# Side-chain substitutions in a minibinder against a SnoaL-like polyketide cyclase

The target is a SnoaL-like polyketide cyclase from Bacteroidales, possibly a single domain of the protein. The site combines a proline-containing loop, a methionine-containing loop and a largely nonpolar region near the C-terminus. The binder is a helical protein of 68 residues.

Target sequence: MNTNRQLIEQFLQFINTGDAAIGKPIISDDVIFYAPTSPEPMKGFEGYMGVLAMMRGAMPDIQWKIEETISEGDKILVRYTMTGTQTQPLMGMPATGKKICVTAMNIYEFKDGKIIREHGLPDMFSLLMQLGVIPAPGQ

Starting binder sequence: MRYRRYRAAVKDVKGKSLVERYFIAVIGVILAAMEGVEPDLDFVTDDPELQRKARELAERILREARRR

Here is the predicted structure of the unmutated complex.
């Protein structure tokens, strides 16, 4: 079925623009999403908007690129490359001008033509190294 | 980044979201551990469960760093 894949393509447009009008129609009111950057599951479209605003605020040029997908039933695994430049403060880090290019693995679940669940796993070590929290080898 | 420099740069923590405060704590633990000092997590949160989770994530990230 191409419908769930079409939802992923629209979700990509949503996160790459921050445009709520693109994301709201394809995300369930009851969505729950998980990521290691939060101590508890995040909920609702407002949860997505909050995280996305934080990331896009710190990195106005942030972009996700789909590298591959694997589909099974009502789930799609997406492997992204995420790129951006930190030009504003992020999570206590002052603006550093550093660039990031990291991999993330996200599993999405779908129901009734909407995303109902996401479990995300970004490469936290690479992210923190590229942002300057953890020194690169030899530095 | 050195822990003391990071700690001095983090301001107005009370107005930050749970996600932001959590990750500020995680970064603090990582930086402190790399220098062999104790992080001050109480200025970020007095919630012992949040402090525990931040230490656990920081430890996992540091273990990942050694494997790479």
């Amino acid at each position: 079925m191409n419908t769930n894949r079409q939802l992923i393509e629209q979700f990509l447009q949503f996160i790459n623009t921050g445009d709520a009008a693109i994301g709201k129609p394809i995300i369930s009111d009851d969505v729950i999403f998980y990521a290691p950057t939060s101590p508890e599951p995040m909920k609702g479209f407002e949860g997505y908007m909050g995280v996305l605003a934080m990331m896009r605020g710190a990195m106005p040029d942030i972009q996700w690129k789909i590298e591959e997908t694997i589909s099974e039933g009502d789930k799609i695994l997406v492997r992204y490359t995420m790129t951006g430049t930190q030009t504003q403060p992020l999570m206590g880090m002052p603006a550093t001008g550093k660039k990031i290019c990291v991999t993330a693995m996200n599993i999405y679940e779908f129901k009734d033509g909407k995303i109902i669940r996401e479990h995300g796993l970004p490469d936290m070590f690479s992210l923190l190294m590229q942002l300057g929290v953890i020194p690169a080898p030899g530095q | 980044m050195r822990y003391r420099r990071y700690r001095a740069a983090v301001k107005d923590v009370k107005g930050k979201s749970l996600v932001e405060r959590y990750f500020i704590a995680v970064i603090g633990v990582i930086l402190a551990a790399m220098e062999g000092v104790e992080p001050d997590l109480d200025f970020v949160t007095d919630d012992p469960e949040l402090q525990r989770k931040a230490r656990e994530l920081a430890e996992r990230i540091l273990r990942e760093a050694r494997r790479r």

At the outset, binder helix 1 meets target Met91 to Met93, helix 2 stretches from target Pro39 to Pro135, and helix 3 runs from Pro39 to Phe125. Each candidate carries one substitution in the working design, the best sequence found up to that point. All structures and outcomes are computed predictions, assessed at the interface, and none has been measured.

## 1. V10I

The V10I variant is predicted to bind neither better nor worse than the working design. Binder Val10, in a loop, rests against target Gly92, whereas isoleucine only grazes it. The added carbon appears to find nothing useful, and valine stays.

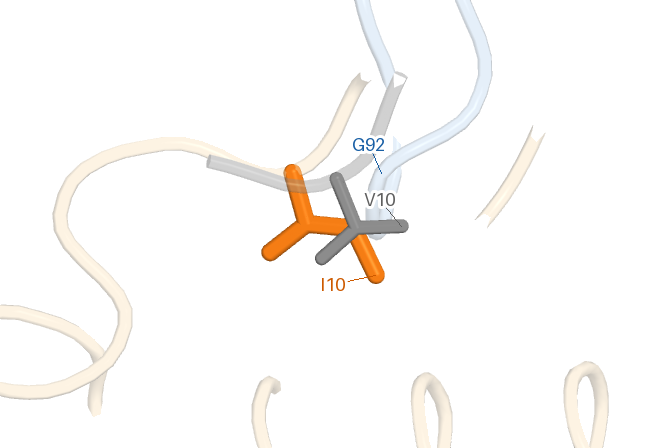
V10I beside target Gly92, with the old side chain in gray, the new one in orange and the target in blue. These views use one predicted model apiece and draw its polar contacts as dashes; the text follows the consensus of the predictions, so the two can differ.

## 2. Y6V

The Y6V candidate's affinity is estimated to be close to that of the working design. In helix 1, Tyr6 hydrogen-bonds to the backbone of target Met91 and lies against Gly92 and Met93. Valine merely brushes Gly92 and Pro94, and binder Ile61 loses target Met124. New contacts from binder Met1 to target Gly132 and Val133 may compensate. Tyrosine is retained.

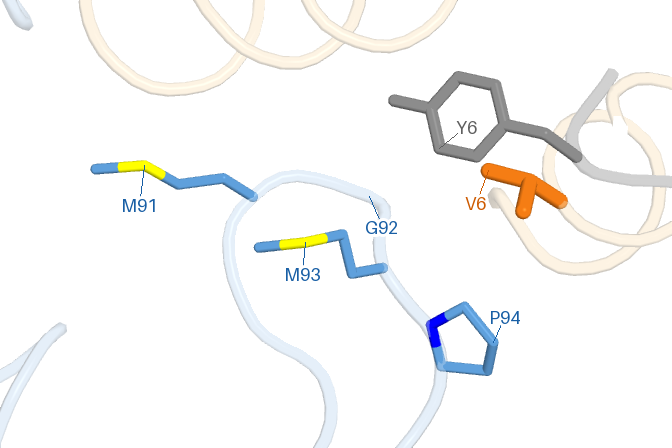
Y6V with target Met91, Gly92, Met93 and Pro94.

## 3. L57F

When L57F is introduced, predicted binding improves. Leu57, in helix 3, touches target Pro36, while phenylalanine reaches both Pro36 and Met124. Binder Ile30 also gains target Val133, and binder Ile61 gains Phe125 and Ile134. The broad ring plausibly bridges two nonpolar surfaces and helps seat the helix. This candidate becomes the working design.

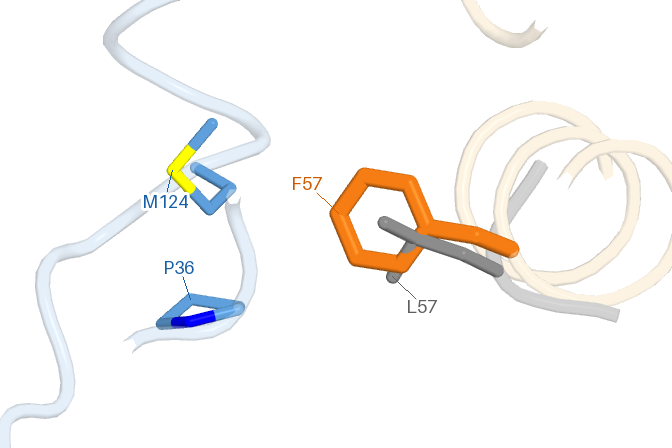
L57F with target Pro36 and Met124.

## 4. V19F

In the model, V19F looks like neither a stronger nor a weaker binder. Val19, in helix 2, contacts target Ser38, and phenylalanine adds Thr37, Val51, Met54 and Met91. The contacts do not explain why this wider reach brings no benefit. Valine remains.

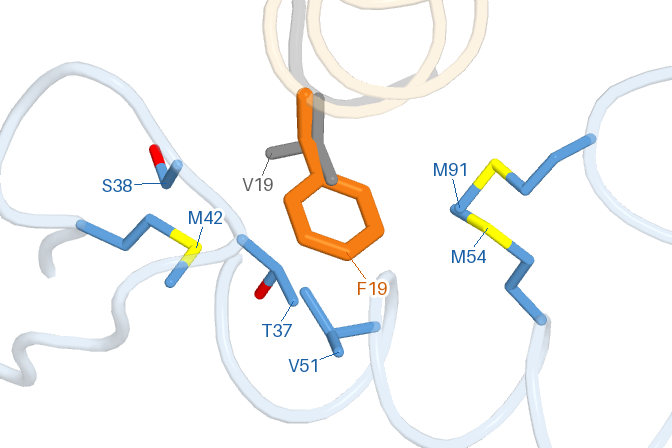
V19F with target Thr37, Ser38, Val51, Met54 and Met91.

## 5. R68K

The R68K variant's estimated affinity is lower than that of the working design. The binder's terminal Arg68 lies against target Phe125, and lysine keeps this contact while adding Pro137. Elsewhere, binder Ile30 loses target Val133 and binder Ile61 loses Ile134. Since the charge is conserved, this looser packing is a likelier cause. Arginine is kept.

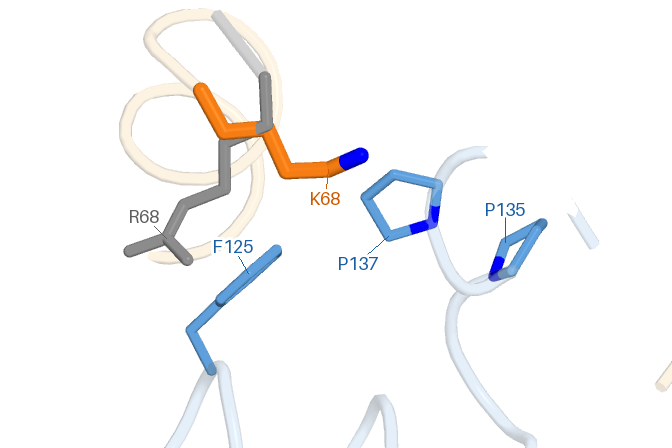
R68K with target Phe125, Pro135 and Pro137.

## 6. F57P

Introducing F57P greatly weakens predicted binding. Phe57 spans target Pro36 and Met124, but with proline the complex cannot be modelled reliably. Proline removes the ring and lacks the backbone hydrogen-bond donor that a helix relies on, so it probably disturbs both the packing and helix 3 itself. The substitution is discarded.

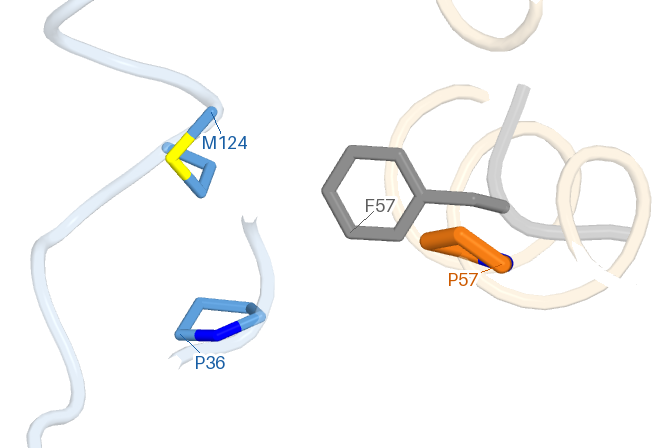
F57P with target Pro36 and Met124.

## 7. E64D

The E64D variant is predicted to be a worse binder than the working design. Glu64, in helix 3, leans on target Phe125, which aspartate hardly reaches. Binder Ile30 and Ile61 again lose target Val133 and Ile134, respectively. Both residues are acidic, so the shorter side chain or aspartate's poorer fit to helices may be responsible. Glutamate stays.

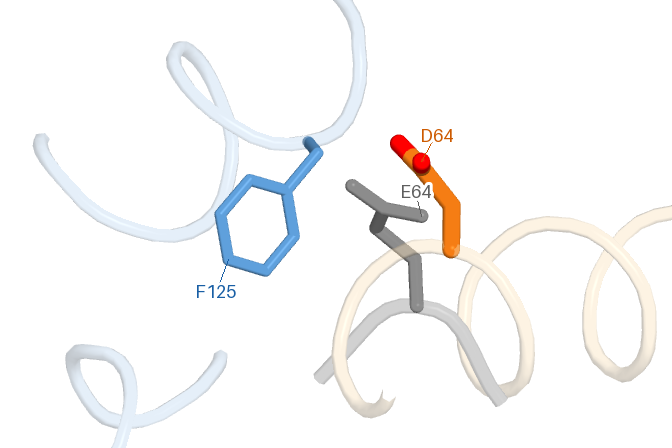
E64D beside target Phe125.

## 8. V10Q

The affinity of the V10Q candidate is estimated to exceed that of the working design. Glutamine preserves valine's contact with target Gly92 and adds a hydrogen bond to its backbone, while binder Val19 gains target Met54. Glycine offers backbone in place of a side chain, which may explain why an amide helps where isoleucine does not. V10Q is carried forward.

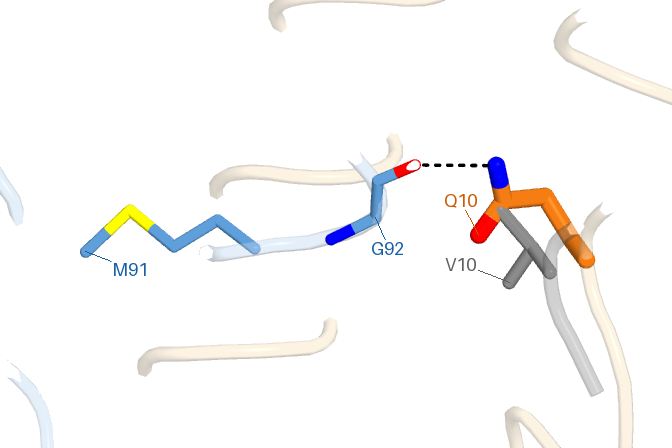
V10Q with target Met91 and Gly92.

## 9. V19F with Gln10 present

When V19F is introduced into the updated working design, predicted binding is essentially unchanged. Binder Val19 now touches target Thr37, Ser38 and Met54, and phenylalanine extends this to Met42, Val51 and Met91. In both backgrounds, then, the ring is accommodated without evident gain. Valine is retained.

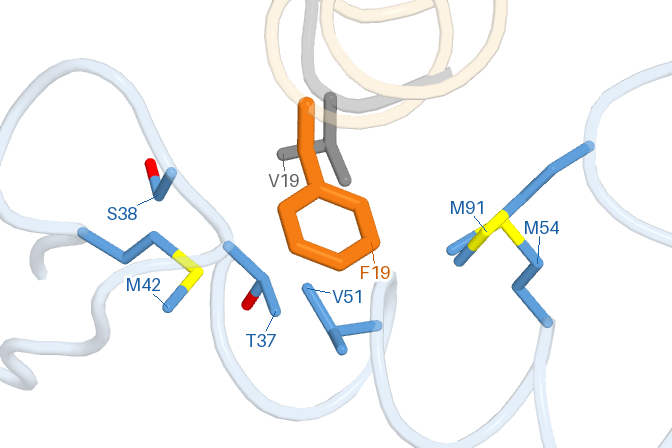
V19F with target Thr37, Ser38, Met42, Val51, Met54 and Met91.

## 10. L31M

The L31M variant looks about as good a binder as the working design in the prediction. Leu31, in helix 2, only skims target Val133, and methionine makes no persistent contact, suggesting a peripheral position. Binder Arg2 gains hydrogen bonds to the backbone of target Gly132 and Val133, while binder Met1 loses target Pro94. Leucine remains.

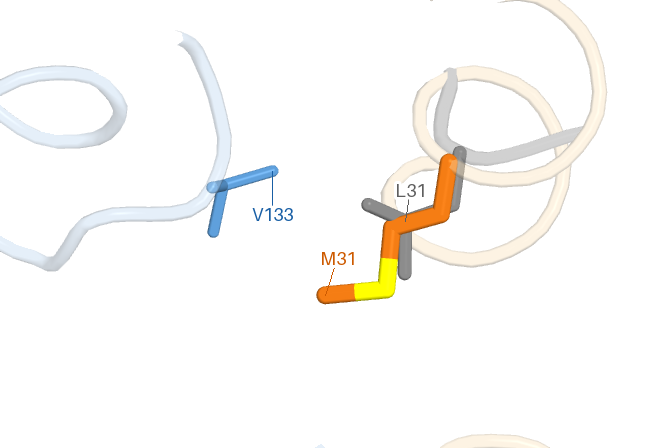
L31M beside target Val133.

## 11. F23M

The F23M candidate's affinity is estimated to be much higher than that of the working design. Phe23, in helix 2, contacts target Thr37, Met91 and Met124, whereas methionine keeps only Thr37 and Met91. Contacts alone do not account for the gain. One possibility is that a slender, flexible side chain fits a space in which the rigid ring is crowded. F23M joins the working design.

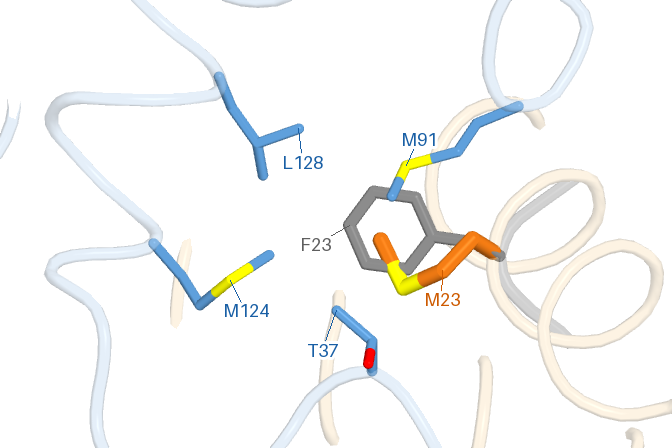
F23M with target Thr37, Met91, Met124 and Leu128.

## 12. I27V

With I27V introduced, modelled binding stays much the same. Ile27, in helix 2, nestles against target Met91, Met93, Leu128 and Val133. The shorter valine holds Met93 and Val133 but releases the others, so the retained nonpolar contacts appear sufficient. Isoleucine is kept.

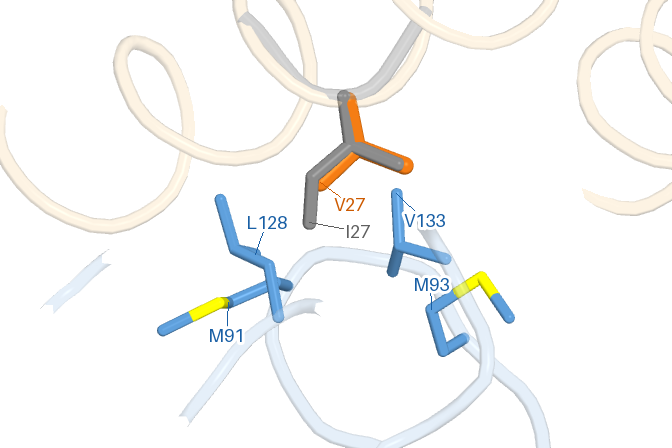
I27V with target Met91, Met93, Leu128 and Val133.

## 13. I61W

The I61W variant is predicted to be a far worse binder than the working design. Ile61, in helix 3, sits among target Met124, Phe125, Leu128 and Ile134. Tryptophan loses Met124, as does binder Phe57, and binder Ile30 loses target Val133. The bulky indole probably props the helix away from this hydrophobic patch. Isoleucine stays.

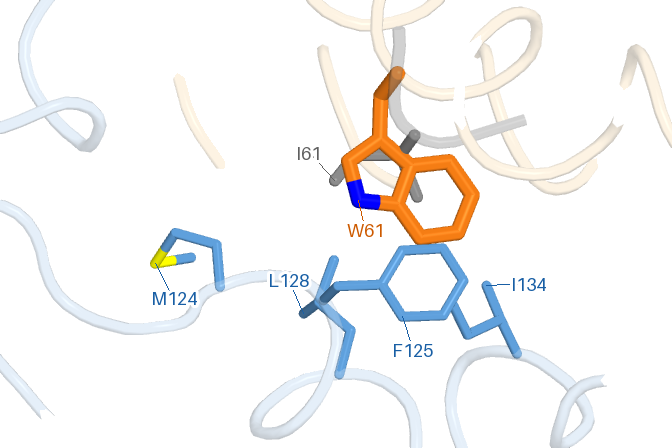
I61W with target Met124, Phe125, Leu128 and Ile134.

## 14. M23L

The estimated affinity of M23L falls below that of the working design. Leucine keeps methionine's contacts with target Thr37 and Met91 and adds Met54, and binder Tyr22 gains a hydrogen bond to the target Pro36 backbone. However, binder Val19 loses target Thr37 and Met54, and binder Ile27 loses Met93. The branched side chain may displace its neighbours. Methionine is retained.

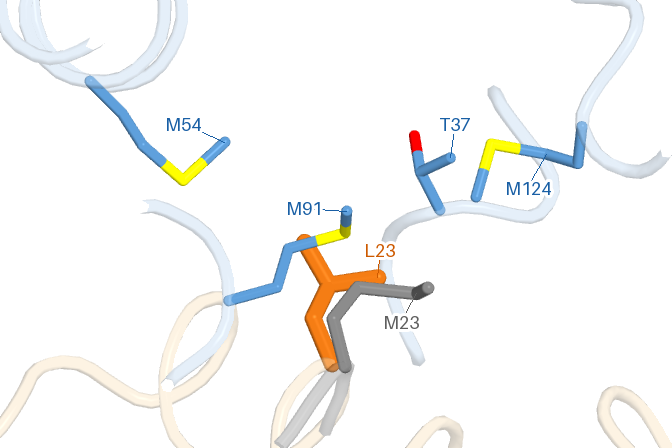
M23L with target Thr37, Met54, Met91 and Met124.

## 15. L18V

When L18V is introduced, predicted binding is left essentially as it was. Leu18, in helix 2, covers target Pro39 and Glu40, while valine reaches only Pro39. The contact between a nonpolar side chain and the charged Glu40 seems dispensable. Leucine remains.

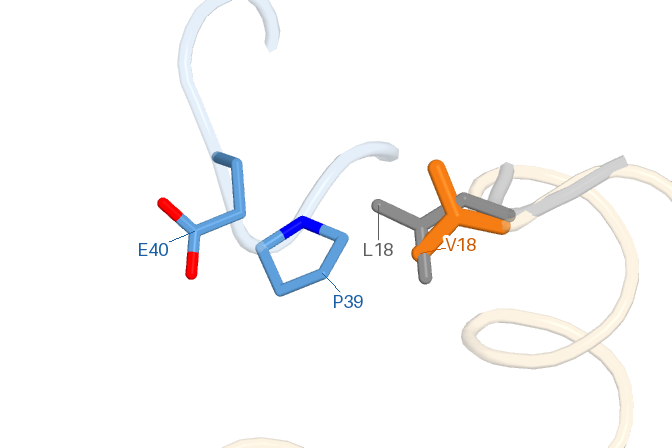
L18V with target Pro39 and Glu40.

## 16. M23Y

In the model, M23Y looks like a much poorer binder than the working design. Tyrosine keeps target Thr37 and Met91, adds Met124 and hydrogen-bonds to the Pro36 backbone, but binder Leu18 loses target Glu40 and binder Val19 loses Thr37. As with phenylalanine, a ring here may crowd the interface, a cost the hydrogen bond apparently cannot offset. Methionine stays.

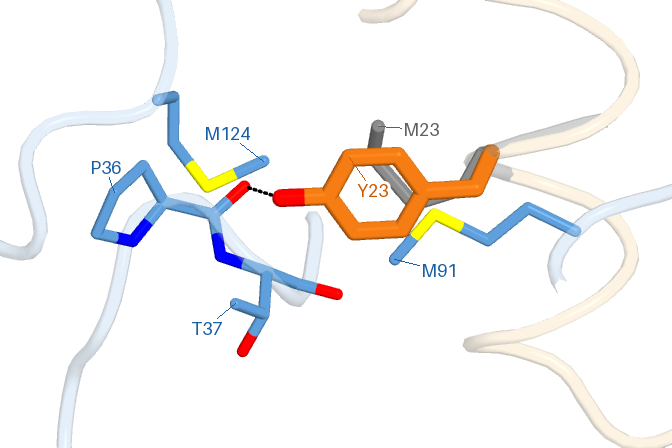
M23Y with target Pro36, Thr37, Met91 and Met124.

## 17. R68M

The R68M candidate's affinity is estimated to be similar to that of the working design. Binder Arg68 now rests on target Phe125 and Pro137, and methionine does the same. Positive charge therefore seems unnecessary, although these contacts do not explain why lysine fares worse in the earlier background. Arginine is kept.

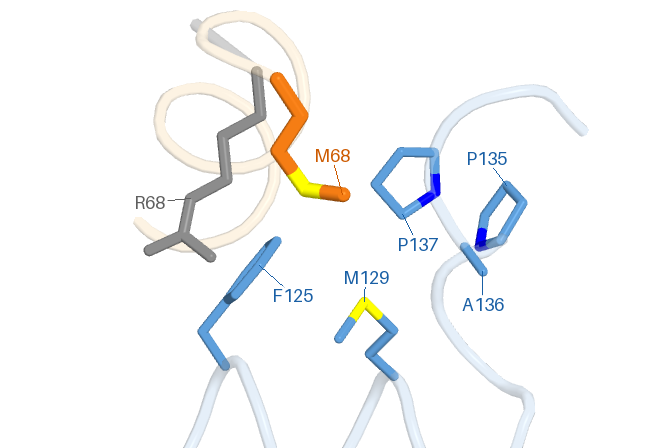
R68M with target Phe125, Met129, Pro135 and Pro137.

## What the predictions favor

The best design combines L57F, V10Q and F23M. Its interface is modelled with confidence, and it is predicted to bind far better than the starting design.

Final binder sequence: MRYRRYRAAQKDVKGKSLVERYMIAVIGVILAAMEGVEPDLDFVTDDPELQRKAREFAERILREARRR

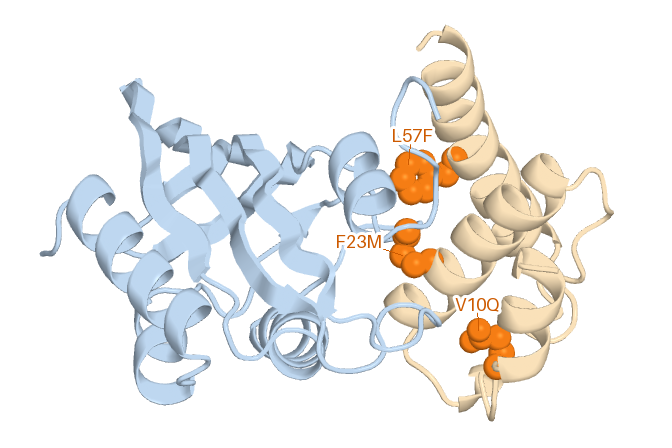
The final complex, with the target in pale blue, the binder in pale orange and the side chains that differ from the start as orange spheres.

The predictions favor nonpolar side chains of carefully matched shape at the core of this site. Binder position 23 does best with flexible methionine against target Thr37 and Met91, position 57 with phenylalanine across Pro36 and Met124, and position 61 with compact isoleucine among Met124, Phe125, Leu128 and Ile134. At the edges, they favor glutamine at position 10 to hydrogen-bond to the target Gly92 backbone, and glutamate at 64 and arginine or methionine at 68 to lie against Phe125.

Binder positions 6, 18, 19, 27 and 31 tolerate the substitutions tried, and additional contacts do not by themselves raise predicted affinity. The changes to avoid are aromatic rings or leucine at 23, proline at 57, tryptophan at 61, aspartate at 64 and lysine at 68.